Interviewer: How does a nanobody grip a surface where greasy side chains on strands lie beside loops rich in polar groups? That is the problem posed by this site on a surface-adhesin protein E-like domain-containing protein from an unclassified Sphingomonas.

The target sequence is: MKVMIGAAALFAAPVAMAQASDWRSIGEFGEGDKRSSVFLDVAAVKKPSATMREVTVASHFAVERQFSSGQRYSMIRITYRIDCSANTFQTVYSTAYLGEDSLFSSDTVTPMVAINPATIAGKTAPMACSGNYNAVPRITAATPNLEGRRIYGQ

The starting nanobody is: EVQLVESGGGLVQAGGSLRLSCAASGFTFSDYILTWYRQAPGKEREWVAAISTGGDTYYADSVKGRFTISRDNSKNTVYLQMNSLKPEDTAVYYCNVYNEYPLGPLYIYWGQGTQVTVSS

Predicted starting complex, target first:
């Protein structure tokens, strides 16, 4: 007499655990057709050492931009490395987007230069170095692309 | 070809004034953040004054109220008016242009510098 009871283990389909993000609006930069709204993902800030930070911002343009190839793009993500002790920064990675689609990246590492407040890094560094983001509001849309489209009526 | 040329440096007594200029060629000046930096002997290069693409101005605390940055996009020139000069303002002053979107070829350039010496 054969006892055939298969225990059906009910495996929930693996839920893709989206990494939590915390996008903040750090303001509008530029003028005219070169305006952009800039966002910082506070949850993605890295701390490679006691004095170093790595931050990623997203700049969503008011008007779609175009490479010389004719390829259009709406947003650039830029990753900075910040030296909080020397008060310097460099760009280490950047990616162009059209909507949510990544198009082209650069991993050119720029020279370290002194931080000043006229730059996006200058708005970002005081917060990243102190860990205090209270001055910058959370975005209302789910992503920088959606938030930028909302701001510019796209 | 991209060039940045600073001028207007020199020797001045404390309390005096100087006006620095930085003339640019070979690119569209209006697309850049313009910054004056300085480096005193034995010290790190530090920013002094900056002007955004939108014309907003920023000053280091040590020069606020004494220095004025301005830009003339029609002349591809940035200026630094330095008033009430102090011996601690003695440095080589550098012009810098910076494009925040480094996917293009013209993202950062430095001038050669101009010496400012303030005697007591």
């Amino acid at each position: 007499m054969k006892v055939m009871i298969g225990a059906a283990a009910l495996f929930a389909a693996p839920v893709a655990m989206a990494q939590a993000s915390d996008w903040r609006s750090i303001g509008e930069f530029g003028e005219g057709d070169k305006r952009s709204s800039v966002f910082l993902d506070v949850a993605a800030v890295k701390k490679p050492s006691a004095t170093m930070r790595e931050v990623t911002v997203a700049s969503h343009f008011a008007v779609e931009r175009q490479f010389s190839s004719g390829q259009r793009y709406s947003m650039i993500r830029i990753t900075y490395r910040i030296d909080c002790s020397a008060n310097t920064f460099q760009t280490v990675y950047s990616t162009a987007y059209l909507g949510e689609d990544s198009l082209f990246s650069s991993d050119t590492v720029t020279p370290m230069v002194a931080i000043n407040p006229a730059t996006i890094a200058g708005k970002t560094a005081p917060m990243a170095c102190s860990g205090n983001y209270n001055a910058v509001p959370r975005i209302t849309a789910a992503t920088p692309n959606l938030e930028g489209r909302r701001i510019y009526g796209q | 070809e991209v060039q940045l040329v600073e001028s207007g440096g020199g020797l001045v007594q404390a309390g005096g004034s100087l006006r620095l200029s930085c003339a640019a060629s070979g690119f569209t000046f209006s697309d850049y953040i313009l910054t004056w930096y300085r480096q005193a002997p034995g010290k790190e290069r530090e920013w002094v004054a900056a002007i955004s693409t939108g014309g907003d101005t920023y000053y280091a605390d040590s020069v606020k109220g004494r220095f004025t940055i301005s830009r003339d996009n029609s002349k591809n020139t940035v200026y630094l008016q330095m008033n009430s000069l102090k011996p601690e303002d003695t440095a080589v002053y550098y012009c810098n242009v910076y494009n925040e979107y480094p996917l293009g070829p013209l993202y950062i350039y430095w001038g050669q510098g101009t010496q400012v010496t303030v005697s007591s």

Designer: Its binding loops, the CDRs, must cover nonpolar surface without stranding polar groups. Every structure and verdict here comes from a prediction model, with no assay behind it. Numbering runs sequentially along each chain, not by an antibody scheme.

Interviewer: The first variant is Glu100→Asp + Tyr107→Arg, in CDR3. Glu100 lies against the target's Thr119 and Ile120, hydrogen bonding to the Ile120 backbone, while Tyr107 rests on target Thr110. What happens?

Designer: The pair is predicted to be very damaging. The model finds no reliable placement for the nanobody, and blame cannot be divided between the swaps.

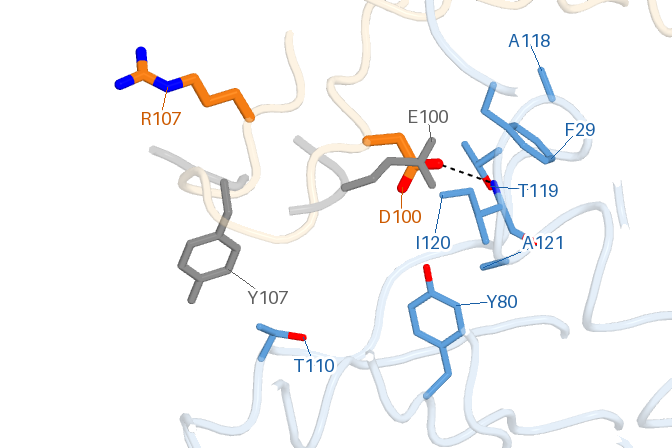
Glu100→Asp + Tyr107→Arg near target Thr110, Thr119 and Ile120, with old side chains gray, new ones orange and target residues blue. Throughout, dashed lines are the polar contacts of just the one model drawn; the text follows the consensus of the predictions, so the two can differ.

Interviewer: What about Ile108→Arg? This CDR3 isoleucine only grazes the target's Val113.

Designer: It is far inferior by the score, with no trustworthy pose. So light a contact hardly explains that, though a long, charged side chain may sit badly beside valine.

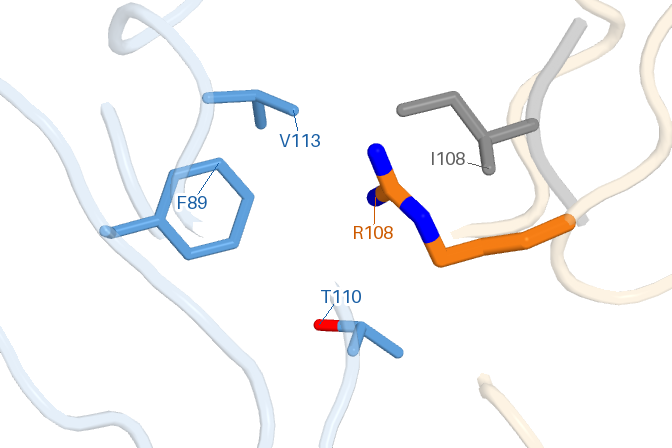
Ile108→Arg with target Phe89, Thr110 and Val113.

Interviewer: Next is Glu100→Val + Leu103→Asp. Besides the glutamate's contacts, this involves CDR3's Leu103, which nestles against the target's Phe67, Ile76 and Ala96.

Designer: That variant is predicted to bind much more weakly, and its placement is uncertain. Valine has no side-chain hydrogen bonding group, and aspartate brings charge to a greasy patch. Either could be responsible.

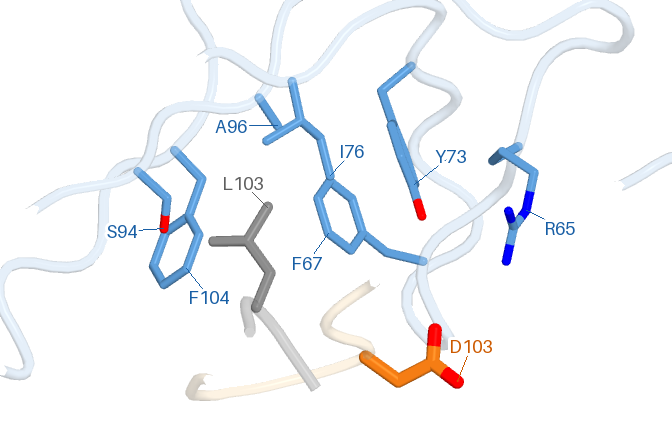
Leu103→Asp near target Phe67, Ile76 and Ala96, with the variant overlaid on the earlier pose.

Interviewer: And Glu100→Ser + Leu103→Pro, at the same two positions?

Designer: Far inferior again, without a dependable complex. Serine may be too short to reach the target backbone, and proline may bend the loop differently, but neither swap is isolated.

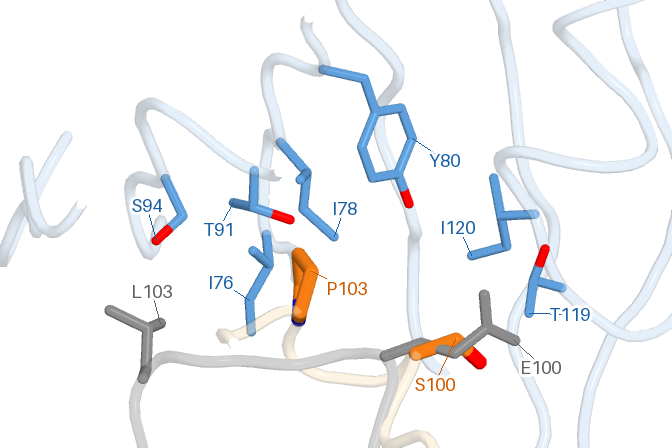
Glu100→Ser + Leu103→Pro near target Ile76, Thr119 and Ile120, overlaid on the earlier pose.

Interviewer: In CDR2, Tyr58 covers the target's Pro117 and Ala118 and hydrogen bonds to its Lys123. How does Tyr58→Met fare?

Designer: It is predicted to be severely damaging, leaving the binding geometry unresolved. Aromatic rings stack well on proline, and methionine offers neither ring nor hydroxyl, which may be why.

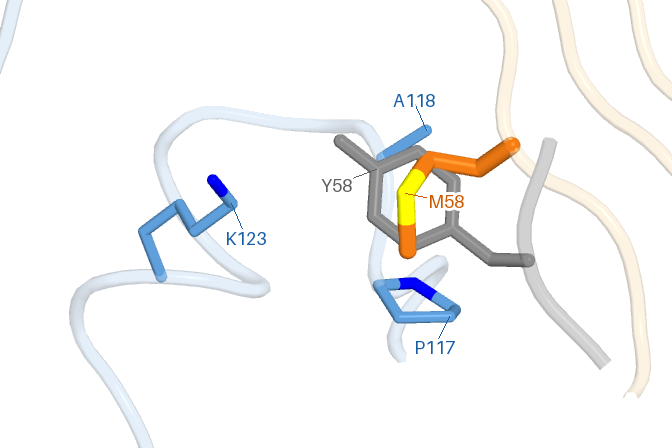
Tyr58→Met with target Pro117, Ala118 and Lys123.

Interviewer: Then Tyr58→Trp + Tyr98→Ser? Tyr98, in CDR3, touches the target's Phe89 and Thr119.

Designer: Predicted binding is much weaker, and no convincing pose emerges. Tryptophan might fit poorly, or serine might leave a gap at target Phe89, so this cannot tell us whether another ring would serve at 58.

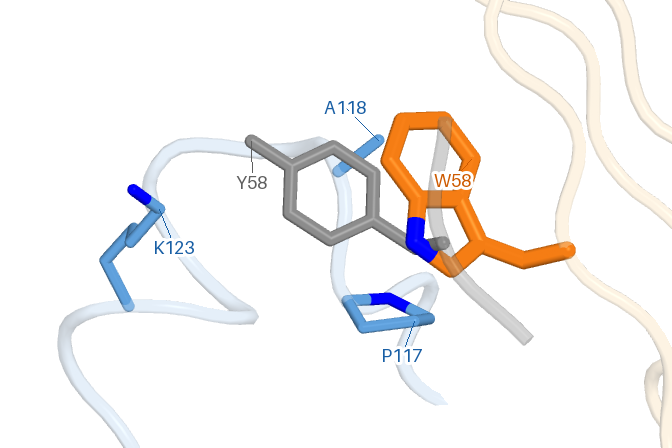
Tyr58→Trp with target Pro117, Ala118 and Lys123.

Interviewer: What does Glu100→Asp do alone, at that contact with target Thr119 and Ile120?

Designer: By the score it is far inferior, and the model cannot settle on a complex. The charge is unchanged and the side chain just one carbon shorter, so reach to the Ile120 backbone probably matters. That could also contribute to the earlier losses involving position 100.

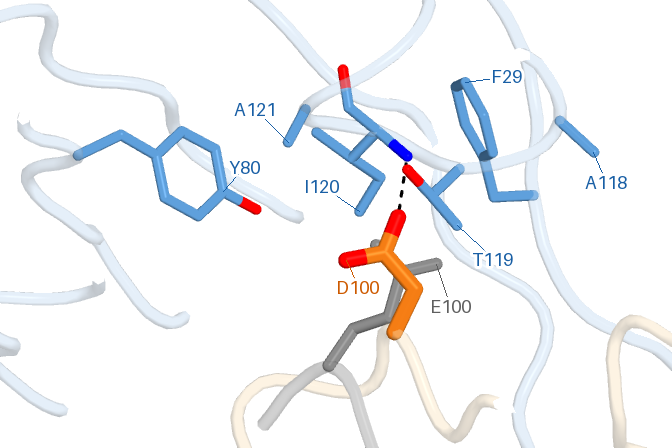
Glu100→Asp with target Thr119, Ile120 and Ala121.

Interviewer: And Tyr107→Lys alone, replacing the ring on target Thr110?

Designer: That is predicted to be highly damaging, again with no credible placement. Either losing the ring or adding positive charge could be at fault. The starting nanobody remains the best design so far.

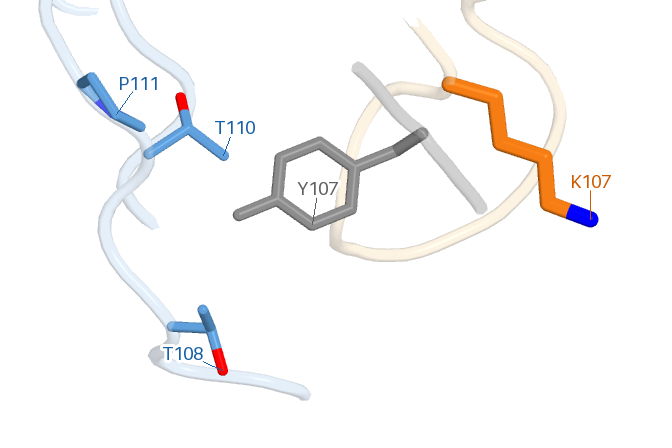
Tyr107→Lys with target Thr108, Thr110 and Pro111.

Interviewer: Now Thr35→Ala + Leu103→Lys. Thr35, by CDR1, hydrogen bonds to the target's Asn116, and Leu103 occupies the patch around target Phe67.

Designer: This pair is predicted to be advantageous and becomes the best design so far. Ala35 only brushes target Asn116, and Lys103 skims target Ser68 and Tyr73, while the binder's Ile108 now packs against target Val113. The contacts don't readily explain the gain, and neither swap can claim it alone.

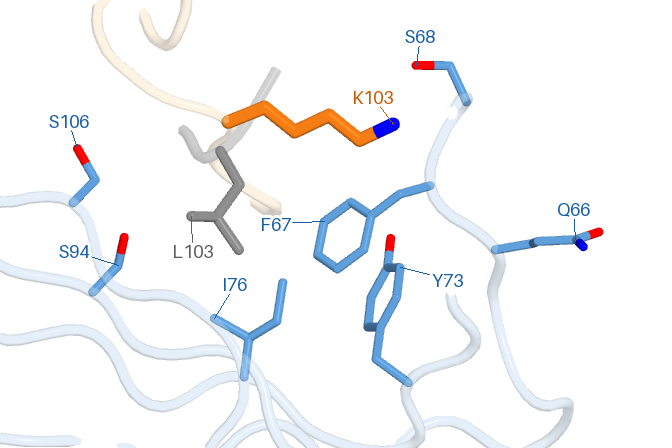
Leu103→Lys with target Phe67, Ser68, Tyr73 and Ile76.

Interviewer: With both carried forward, Tyr107 touches the target's Thr91 and Thr110 and hydrogen bonds to its Ser94. What comes of Tyr107→Pro?

Designer: It is predicted to be tolerated, scoring about the same, and is not kept. Proline makes no lasting target contact, so the ring seems dispensable here. Lysine's earlier cost may therefore reflect its charge, although that variant had a different parent.

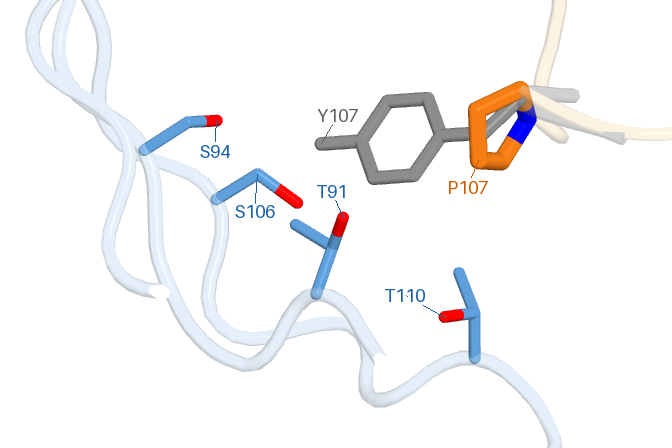
Tyr107→Pro with target Thr91, Ser94 and Thr110.

Interviewer: Consider Thr53→Ser + Tyr101→Trp. CDR2's Thr53 lightly touches the target's Gly30 and Glu31. CDR3's Tyr101 hydrogen bonds to target Ser36 and leans on its Ser59, Phe61 and Ile76.

Designer: The variant is predicted to bind far more weakly. Ser53 gains a hydrogen bond to target Glu31, while Trp101 lies against target Phe67 and Ile76, without the Ser36 bond. The larger ring may not fit tyrosine's place, though the serine could share the blame.

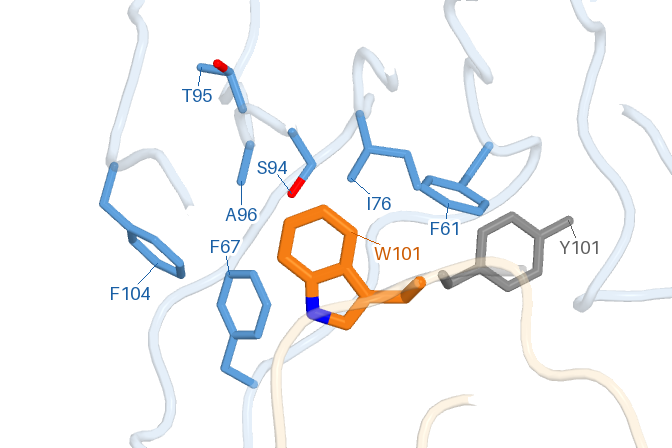
Tyr101→Trp with target Phe61, Phe67 and Ile76.

Interviewer: How about Ile33→Val in CDR1, where isoleucine sits against the target's Ala118 and Thr119?

Designer: It comes out inferior by the score. Valine makes only glancing contact with those two and target Asn116, suggesting that isoleucine's extra carbon helps fill the space.

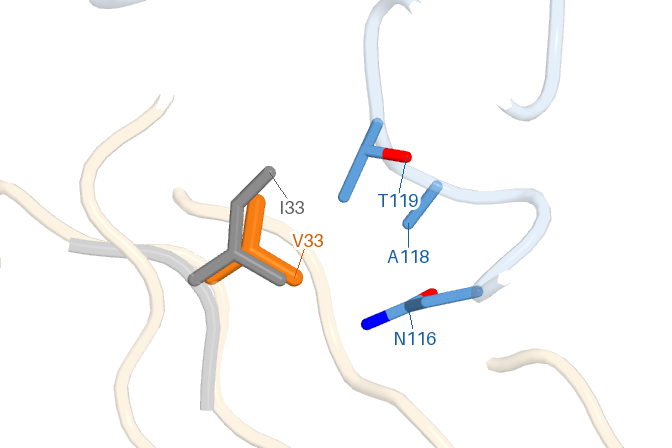
Ile33→Val with target Asn116, Ala118 and Thr119.

Interviewer: Next, Asp31→Arg + Gly104→Lys. CDR1's Asp31 forms a salt bridge with the target's Lys34, and CDR3's Gly104 has no consistent partner.

Designer: Together they are predicted to be strongly damaging. Arg31 pairs with target Asp33 but still lies against target Lys34, a like charge. The new Lys104 finds no stable contact, and the binder's Tyr107 leaves target Thr110. Repulsion or the loss of glycine's flexibility could explain it.

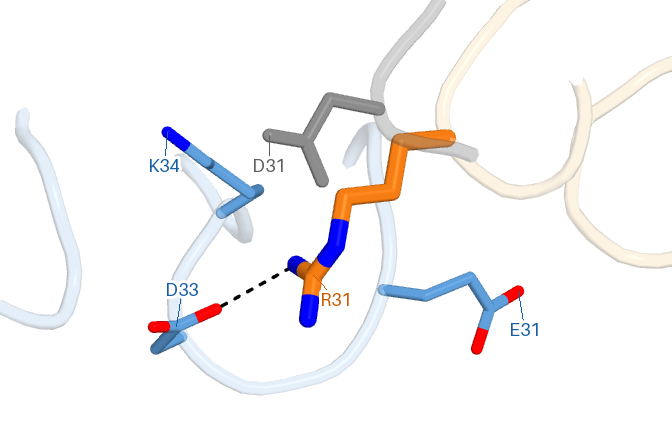
Asp31→Arg with target Glu31, Asp33 and Lys34.

Interviewer: What about Lys103→Phe, given the lysine's faint contact with target Ser68 and Tyr73?

Designer: This is predicted to bind more tightly and is now the best design so far. The ring settles among the target's Phe67, Ile76, Ser94, Thr95, Ala96 and Phe104, probably burying nonpolar surface that lysine left uncovered. Elsewhere, the binder's Tyr37 gains contact with target Val113, and its Tyr107 loses target Thr110.

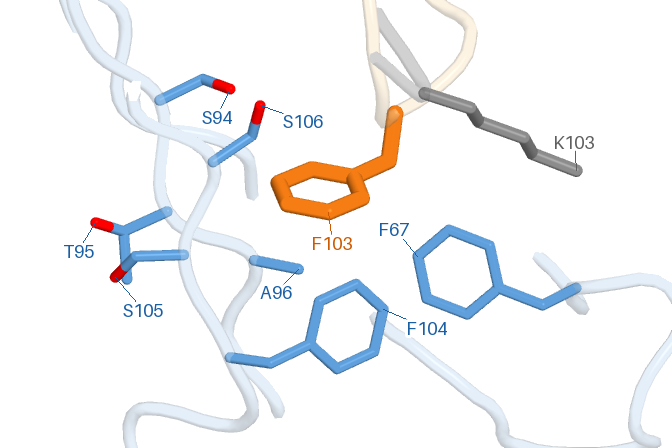
Lys103→Phe with target Phe67, Ser94, Ala96 and Phe104.

Interviewer: In that design Ile108 rests against target Val113. How does Ile108→Arg do in this setting?

Designer: Once more it is far inferior. Arginine reaches target Phe89 and hydrogen bonds to target Thr110. The binder's Pro102 and Tyr107 also gain contacts, but its Tyr98 loses target Phe89 and its Ile33 loses target Thr119. Arginine seems to disturb neighboring packing, which its new contacts do not repay.

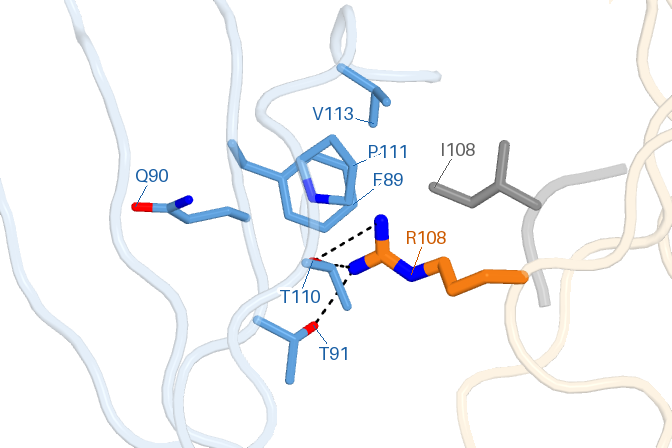
Ile108→Arg with target Phe89, Thr110 and Val113.

Interviewer: And Tyr101→Asn? In the best design so far, that tyrosine touches the target's Phe61 and Ile120.

Designer: It is superior by the score and is kept. Asparagine hydrogen bonds to target Tyr73 and contacts target Ile76. The binder's Pro102 picks up target Ile78, and its Tyr107 hydrogen bonds to target Thr91 and regains Thr110, although its Tyr37 loses target Val113. A smaller polar residue may let the loop seat better, consistent with the poor showing of the tryptophan variant.

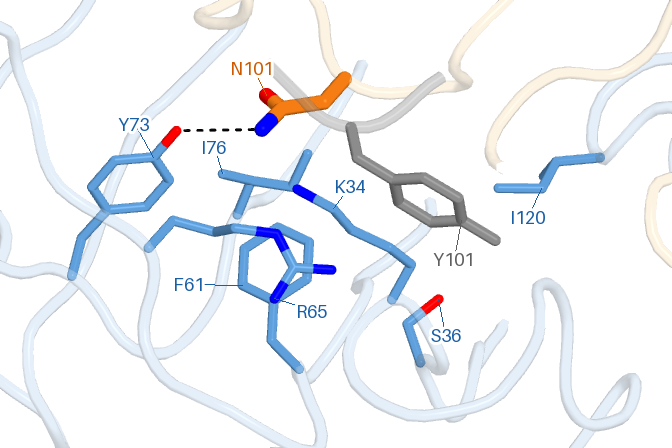
Tyr101→Asn with target Phe61, Tyr73, Ile76 and Ile120.

Interviewer: Which design is best overall?

Designer: The one carrying Thr35→Ala + Tyr101→Asn + Leu103→Phe. It is far superior to the start by the score, and its interface is modelled with confidence.

Its sequence is: EVQLVESGGGLVQAGGSLRLSCAASGFTFSDYILAWYRQAPGKEREWVAAISTGGDTYYADSVKGRFTISRDNSKNTVYLQMNSLKPEDTAVYYCNVYNENPFGPLYIYWGQGTQVTVSS

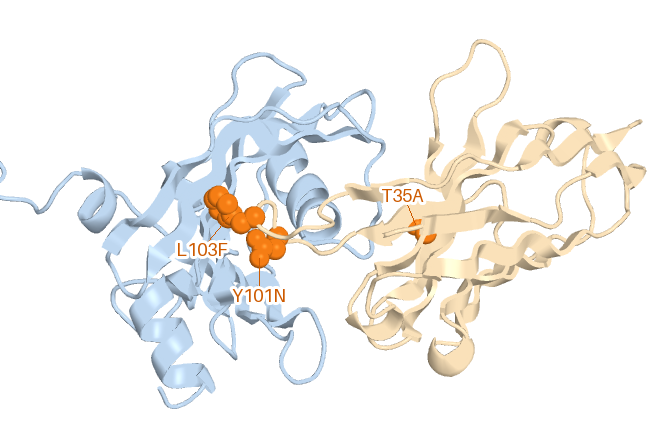
The whole final complex, target pale blue and binder pale orange, with the side chains changed by Thr35→Ala + Tyr101→Asn + Leu103→Phe as orange spheres.

Interviewer: So what does this target want from a binder?

Designer: On the target's strands, the predictions favor phenylalanine at binder position 103, against the Phe67 patch, and a small polar asparagine at 101, bonding to target Tyr73. Along the target stretch from Ala114 to Ile120, they favor a full-length glutamate at 100, tyrosine at 58 and isoleucine at 33. The binder's framework residues Tyr37 and Trp47 also line that stretch, though neither is varied. Its Tyr98 covers target Phe89 and its Asp31 meets target Lys34, but both are changed only in pairs, so their importance is less certain.

The predictions argue against shortening the side chains at 33 or 100, replacing the ring at 58 with methionine, or placing lysine at 107 or arginine at 108. They favor a snug fit that preserves neighboring packing, since a new hydrogen bond or salt bridge can accompany a much poorer design.